Engineer: The binder covers a mostly helical surface, rich in methionine and leucine with scattered charges, on a bacterial IrrE N-terminal-like domain-containing protein.

The target sequence is: MDSQIEMMLNELGVKVEERENLDADGHYVACMNTIVIKANLSKYRRQRTLLHELGHASKHHDNYFLYNLAFSLHSKMEYEADRFMIEKLLDRYIAKSELEPHNINYMKFIEDNNLSVRFEPLVKELLKARIYCYAAL

The starting minibinder is: NKKRLVLLNIVLYLLKQIIKKLGNKKLEEMLREAYRIYEKMRKAGSEEESNKYFEQFKKLGMEIVEEINKVEKEQAEEEAEAS

Backbone model:
Amino acid sequence: MDSQIEMMLNELGVKVEERENLDADGHYVACMNTIVIKANLSKYRRQRTLLHELGHASKHHDNYFLYNLAFSLHSKMEYEADRFMIEKLLDRYIAKSELEPHNINYMKFIEDNNLSVRFEPLVKELLKARIYCYAAL
Amino acid sequence: NKKRLVLLNIVLYLLKQIIKKLGNKKLEEMLREAYRIYEKMRKAGSEEESNKYFEQFKKLGMEIVEEINKVEKEQAEEEAEAS
């Protein structure tokens, strides 16, 4: 994956610059033909961001459809990986706490596992599912 | 062109990973057809012929995404019922 993205960057002449203080994960600066990307993104988030910004860089190319499709598919895989990770962390947390699921503080769980706050909706959804399943027992 | 083929290979790789996890026969057949279209594009003797196969790929690609969503919904419902 990374070598294919690098090939596409080279073919389009797109430069990549990393910045720590960025409002978003990345953006494409057309006048410089440069993608500016937030430093320290995870591997999957970096790949997704580069594909997205390559879509902007390629707007006047026949390949616009393919860039958007690759972005969508990669985003899907990232979500599924994140969901799997959080499910495993949550199940271990519940087991170690010996608390019933409805007594688990989801914000405390996020803090204890050093998760980004952007995971709050996914954590709430997964905890809600655990609460429902426990109540049905 | 060469850029298109690299992007198609990326898309096919991502589809393969998703479909492998699902283990669905229909999706595996659709993926094989997508690879056949890719090979025809690679071997196309003209830009016009290549573009014809590219349009076929776009249509099939959208159908594969829709079928993935359908299969995932069905599997989620089966897991909930079995639990």
């Amino acid at each position: 994956m990374d070598s294919q993205i690098e090939m596409m960057l080279n073919e389009l002449g797109v430069k990549v610059e990393e910045r720590e203080n960025l409002d978003a994960d990345g953006h494409y600066v057309a006048c410089m033909n440069t993608i500016v990307i937030k430093a320290n993104l995870s591997k999957y988030r970096r790949q997704r961001t580069l594909l997205h910004e390559l879509g902007h860089a390629s707007k006047h190319h026949d390949n616009y459809f393919l860039y958007n499709l690759a972005f969508s598919l990669h985003s899907k895989m990232e979500y599924e990986a994140d969901r799997f990770m959080i499910e495993k962390l949550l199940d271990r947390y519940i087991a170690k706490s010996e608390l019933e699921p409805h007594n688990i503080n989801y914000m405390k769980f996020i803090e204890d596992n050093n998760l980004s706050v952007r995971f709050e909706p996914l954590v709430k959804e997964l905890l809600k599912a655990r609460i429902y399943c426990y109540a049905a027992l | 062109n060469k850029k298109r083929l690299v992007l198609l290979n990326i898309v096919l790789y991502l589809l393969k990973q998703i479909i492998k996890k699902l283990g669905n026969k229909k999706l595996e057949e659709m993926l094989r057809e997508a690879y056949r279209i890719y090979e025809k594009m690679r071997k196309a003797g003209s830009e016009e012929e290549s573009n014809k196969y590219f349009e076929q790929f776009k249509k099939l690609g959208m159908e594969i995404v829709e079928e993935i969503n359908k299969v995932e919904k069905e599997q989620a419902e089966e897991e909930a019922e079995a639990s």

Analyst: Every structure and every verdict on binding here comes from computation rather than measurement.

Engineer: The first step makes Lys3→Arg, Leu7→Val, Leu14→Ser and Met62→Asn in the binder. On the target, Lys3 meets Glu11, Met62 meets Phe65, and the leucines cover patches around Leu66 and Leu73. What happens?

Analyst: A predicted loss, so the start remains the running best. Arg3 forms a salt bridge with target Glu11, but Val7 reaches less surface and Ser14 keeps only target Leu73. Shrinking the leucines probably sacrifices hydrophobic burial.

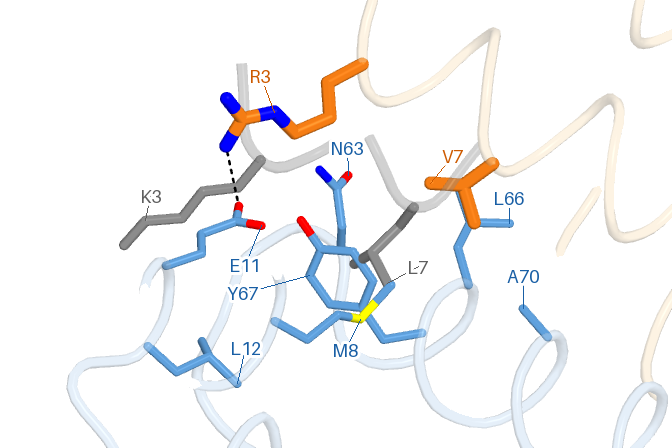
Leu7→Val and Lys3→Arg, with old side chains gray, new ones orange, and target residues including Glu11, Leu66 and Tyr67 blue. In every panel, a dashed line is a polar contact in that particular model; the text counts only contacts that most of the models share.

Engineer: What about Leu14→Arg with Lys58→Ile? Leu14 lies among target Met1, Ala70, Leu73, His74 and Met77, while Lys58, on helix 3, touches target Phe65.

Analyst: The pair is expected to hurt badly, and no reliable binding arrangement emerges. A charge in that largely nonpolar patch is a plausible cause.

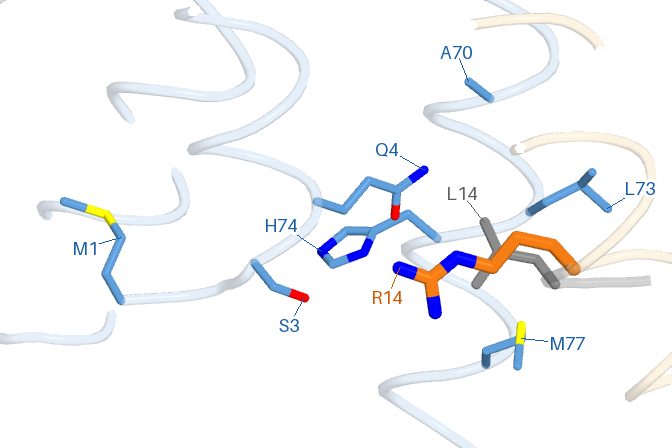
Leu14→Arg near target Ala70, Leu73, His74 and Met77.

Engineer: And Lys3→Arg with Leu8→Lys? These helix 1 residues touch target Glu11 and Leu66, respectively.

Analyst: A large predicted loss. The binder cannot be placed with confidence, so no contacts explain it, though lysine may be a poor neighbor for target Leu66.

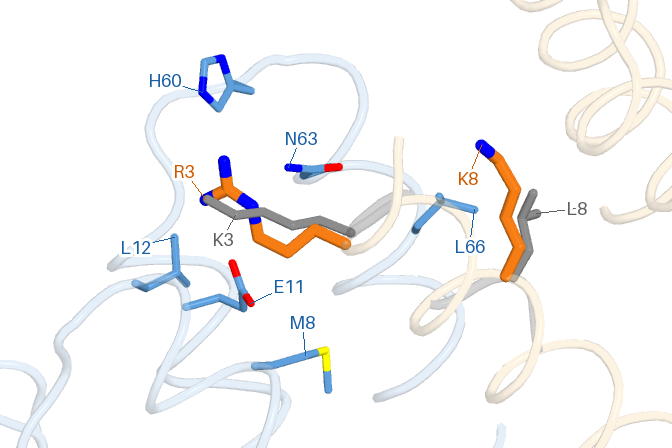
Lys3→Arg and Leu8→Lys near target Glu11 and Leu66.

Engineer: Next come Asn9→Met and Met41→Ile. Asn9 grazes target Gln4, and Met41, on helix 2, has no lasting target contact.

Analyst: This is predicted to boost binding, and both edits enter the running best. Met9 rests against target Met7 and Met8, and binder Lys2 and Lys3 reach target Glu11 and Ser58, although Arg4 loses its salt bridge to target Asp62. A flexible nonpolar chain plausibly suits those methionines, but the two edits aren't separated.

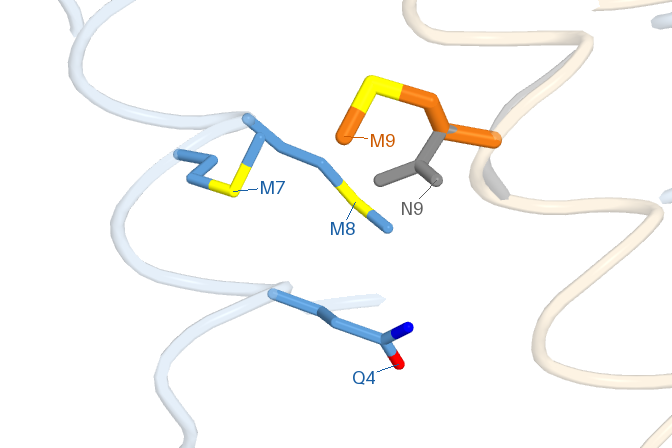
Asn9→Met near target Gln4, Met7 and Met8, with the old binder overlaid on the new pose.

Engineer: How do Met9→Trp and Ile10→Tyr fare? Met9 covers those target methionines, and Ile10 now touches target Met8 and Leu54.

Analyst: They are predicted to diminish binding sharply. Trp9 only brushes target Gln4, and Tyr10 leaves target Leu54 for Met1, Gln4 and Ala70. The rings may be too bulky to fit.

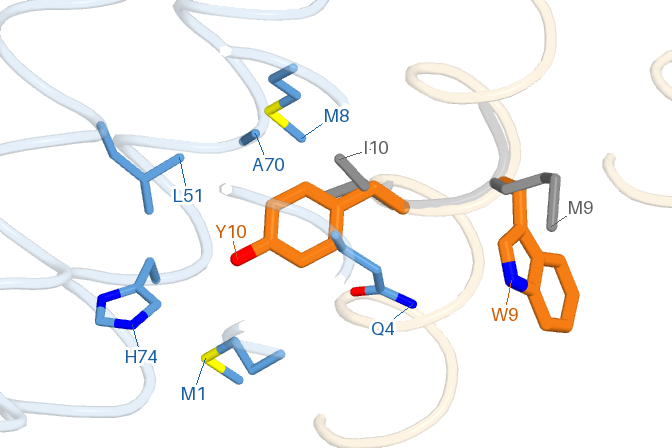
Ile10→Tyr and Met9→Trp near target Met1, Gln4, Met8 and Ala70.

Engineer: Consider Asn1→Glu, Leu5→Ile, Met9→Asp and Glu72→Ala. Asn1 and Leu5 skim the target, Met9 lies on its methionines, and Glu72 pairs with its Lys76.

Analyst: The predicted loss is large. The binder shifts, Asp9 leaves the methionines, and the salt bridge disappears. Carboxylate probably suits that greasy patch poorly, though any of the edits could contribute.

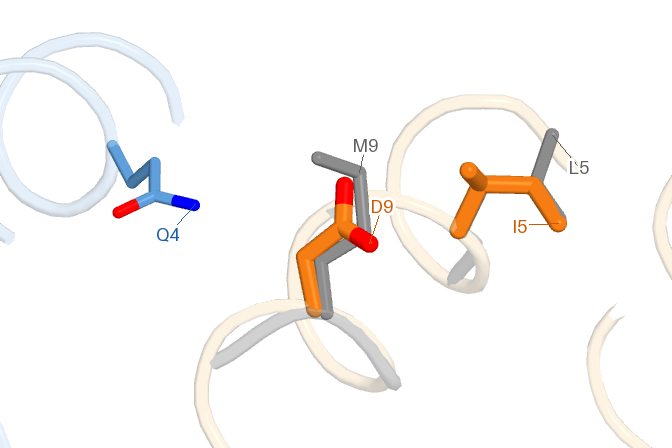
Met9→Asp and Leu5→Ile with target Gln4.

Engineer: What of Leu7→Met with Gly61→Ala? Leu7 sits against target Ser58, Asn63, Leu66 and Tyr67, while Gly61, on helix 3, has no steady partner.

Analyst: A predicted gain, making this the running best. Binder Met7 keeps the same neighbors, Ala61 brushes target Leu69, and Val6 and Val11 add target Ser58 and Leu66. Methionine may fit more easily, or alanine may steady its helix.

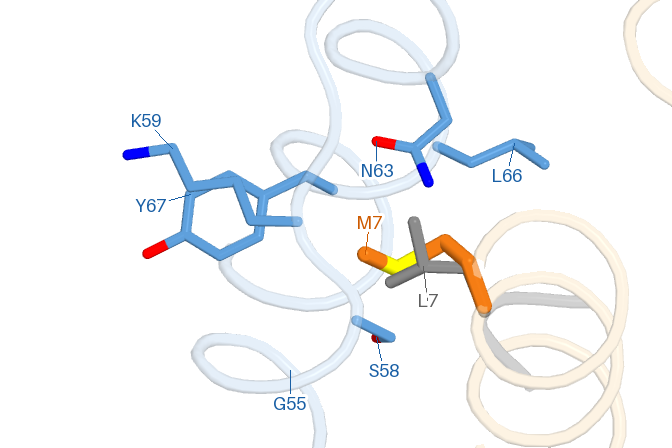
Leu7→Met among target Ser58, Asn63, Leu66 and Tyr67.

Engineer: Now Val6→Phe and Ile10→Trp. Val6 touches target Met8, Glu11, Leu12 and Ser58, and Ile10 touches target Met8, Leu51 and Leu54.

Analyst: Together they are expected to hurt greatly. The binder moves, with Phe6 losing target Leu12 and Ser58, and Trp10 losing target Leu54. Trp10 does hydrogen-bond to target Gln4, but large rings seem to unseat the helix.

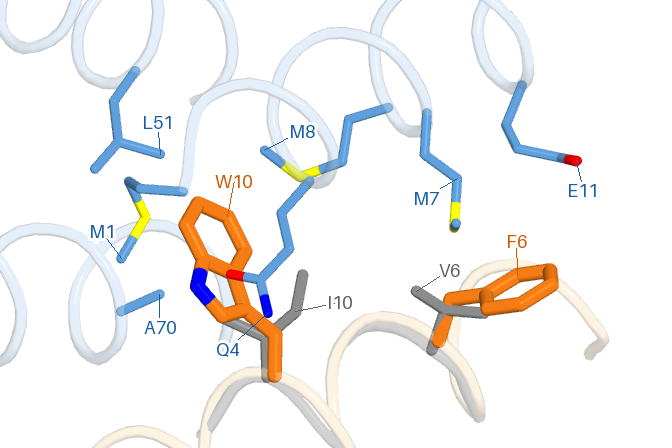
Ile10→Trp and Val6→Phe near target Gln4, Met8, Glu11 and Leu51.

Engineer: What follows from Lys2→Arg and Met9→Phe? Lys2 leans on target Glu11, and Met9 on target Met7 and Met8.

Analyst: A large predicted loss. Arg2 hardly reaches target Glu11, and Phe9 trades target Met7 for Gln4. Hydrophobicity alone may not suffice at position 9, though these modest changes don't fully explain the drop.

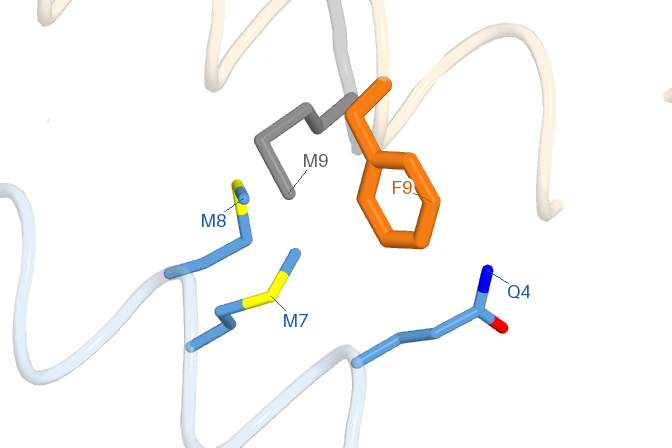
Met9→Phe beside target Gln4, Met7 and Met8.

Engineer: And the binder reversions Met7→Leu and Met9→Asn? The former methionine sits by target Ser58 and Tyr67, the latter on target Met7 and Met8.

Analyst: Reverting both is predicted to diminish binding greatly. The binder slides, Leu7 swaps target Ser58 for Met8, and Asn9 holds nothing steadily. That suggests one or both methionines help position helix 1.

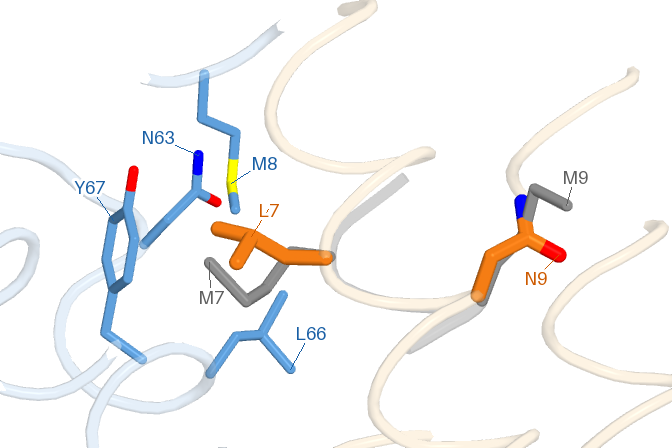
Met7→Leu and Met9→Asn near target Met8, Asn63, Leu66 and Tyr67.

Engineer: The next step pairs Leu8→Ile with Met62→Asp. The old residues touch target Leu66 and Phe65, respectively.

Analyst: Predicted binding is about unchanged, and the running best stays. Ile8 eases away from target Leu66, while Asp62 still meets target Phe65. Position 62 may be exposed enough to tolerate charge.

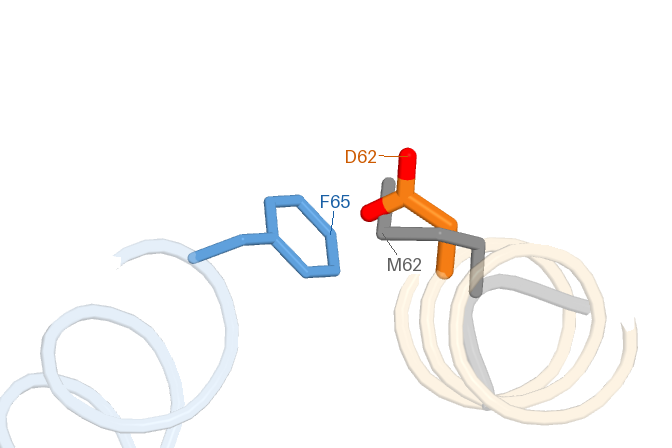
Met62→Asp beside target Phe65.

Engineer: How about Leu8→Ile, Gln17→Glu, Phe54→Asn and Glu79→Ala? On the target, Leu8 touches Leu66, Gln17 touches Met77, and Phe54 touches Asn63 and Leu66. Glu79 has no stable contact.

Analyst: These are expected to help, and all join the running best. Ile8 and Asn54 only skim target Leu66, Glu17 keeps target Met77, and binder Lys16 gains a hydrogen bond to target Gln4. That bond may contribute, but no single edit can be credited.

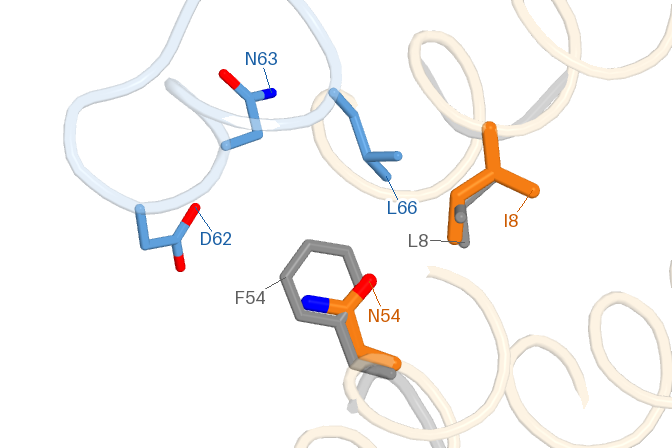
Phe54→Asn and Leu8→Ile near target Asp62, Asn63 and Leu66.

Engineer: Then Met9→Phe, Glu17→Gln, Ile41→Met and Val65→Lys? Met9 and Glu17 rest on target methionines, Ile41 has no steady partner, and Val65 grazes target Leu69 and Leu73.

Analyst: That gives a predicted loss. Phe9 touches target Gln4, Met7 and Met8, and Lys65 hydrogen-bonds to target Ser72. However, Ile10 loses target Met8, as it did with Phe9 before, so the ring may disturb its neighbor.

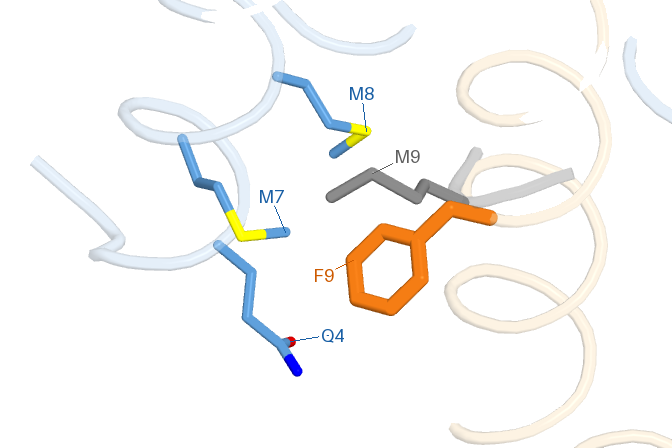
Met9→Phe with target Gln4, Met7 and Met8.

Engineer: Take Lys2→Gln, Lys3→Leu, Leu15→Ala and Tyr35→Glu. On the target, Lys2 meets Glu11, Lys3 meets Ser58 and His60, Leu15 meets Leu73, and Tyr35 brushes Gln4.

Analyst: The set is expected to hurt severely. Leu3 moves to target Met8 and Leu12, Gln2 and Ala15 nearly lose their partners, and Val6 loses target Glu11, Leu12 and Ser58. The start of helix 1 probably sits less snugly.

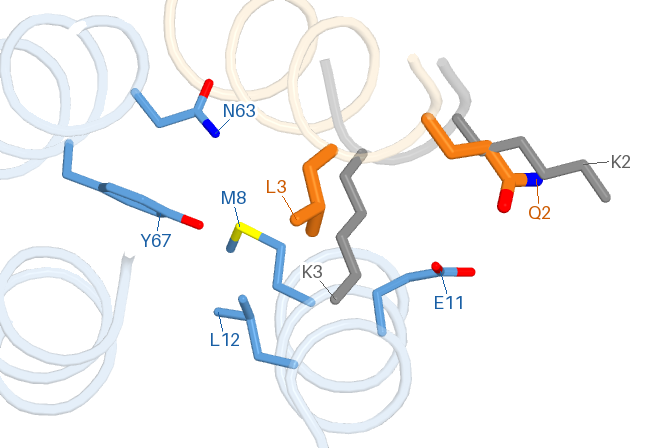
Lys3→Leu and Lys2→Gln near target Met8, Glu11 and Leu12.

Engineer: What about Met7→Phe with Ala61→Trp? Binder Met7 lies among target Ser58, Asn63, Leu66 and Tyr67, and Ala61 just reaches target Leu69.

Analyst: A large predicted loss, with no dependable placement of the binder. Either ring could crowd the interface, but there are no contacts to confirm it.

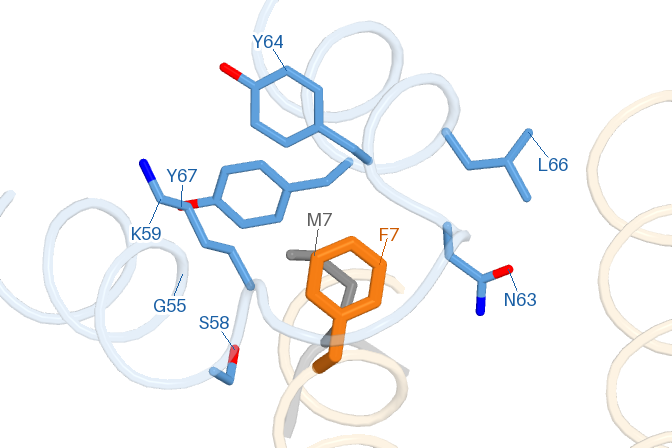
Met7→Phe among target Ser58, Asn63, Leu66 and Tyr67.

Engineer: And Met9→Trp with Ile10→Lys? Met9 covers target Met7 and Met8, while Ile10 contacts target Met8, Leu51 and Leu54.

Analyst: They are predicted to diminish binding steeply. The binder shifts, and neither new residue holds a contact. Burying lysine against leucines would likely be costly, and tryptophan may again be too big.

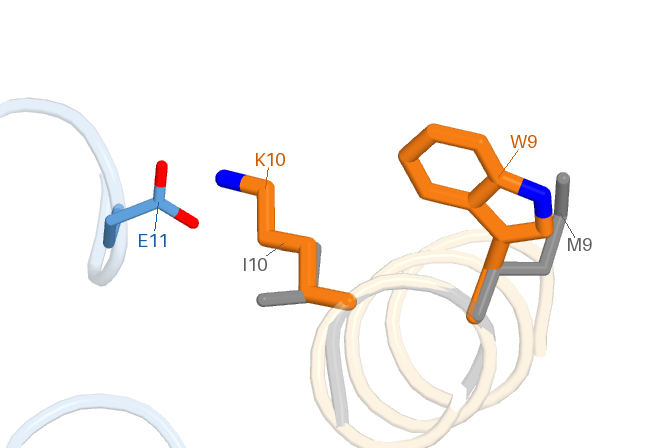
Ile10→Lys and Met9→Trp with target Glu11.

Engineer: How do Tyr13→Gly and Asn69→Glu fare? Tyr13 hydrogen-bonds to target Asp2 and lies against target Gln4, Ile5, Met8 and Leu51. Asn69 grazes target Lys76.

Analyst: They bring a large predicted loss. Neither replacement keeps a steady contact. Glycine removes the ring and its hydroxyl and may loosen the helix, making it the likelier cause.

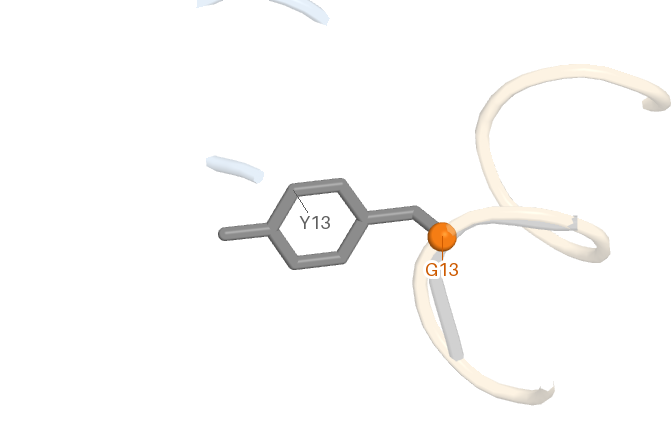
Tyr13→Gly, with no target residue close enough to be drawn.

Engineer: Which design comes out best overall?

Analyst: The running best from the twelfth step, a large predicted gain over the start, with a confidently modelled interface. It carries Leu7→Met, Leu8→Ile, Asn9→Met, Gln17→Glu, Met41→Ile, Phe54→Asn, Gly61→Ala and Glu79→Ala.

Its sequence is: NKKRLVMIMIVLYLLKEIIKKLGNKKLEEMLREAYRIYEKIRKAGSEEESNKYNEQFKKLAMEIVEEINKVEKEQAEEAAEAS

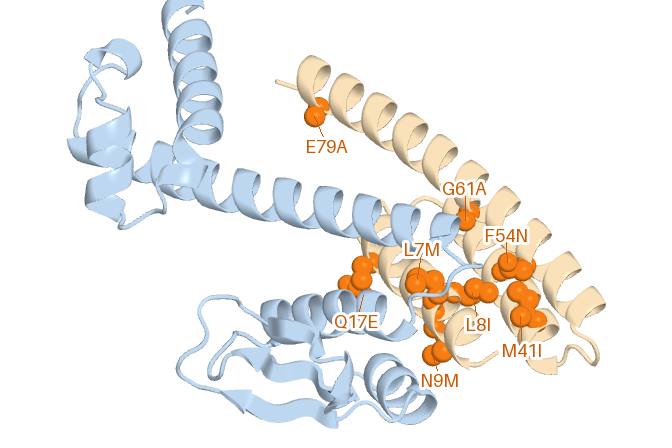
The final complex, with the target pale blue, the binder pale orange, and side chains that differ from the start as orange spheres.

Engineer: So what does this target want from a binder?

Analyst: The predictions favor an interface carried by helix 1, though edits always come in groups, so individual preferences are inferred. They favor flexible methionines at binder positions 7 and 9, compact Val6 and Ile10 beside target Met8, and Tyr13 for both packing and a hydrogen bond. Leu14 and Leu15 supply nonpolar cover for target Leu73, while Lys2, Lys3 and Lys16 meet polar target residues. Helix 3 adds support around target Phe65 and Leu66, and appears to tolerate polar residues at 54 and 62.

The predictions disfavor designs with aromatic rings at binder positions 6, 7, 9 or 10, charges at 8, 9, 10 or 14, or much smaller residues at 13, 14 or 15.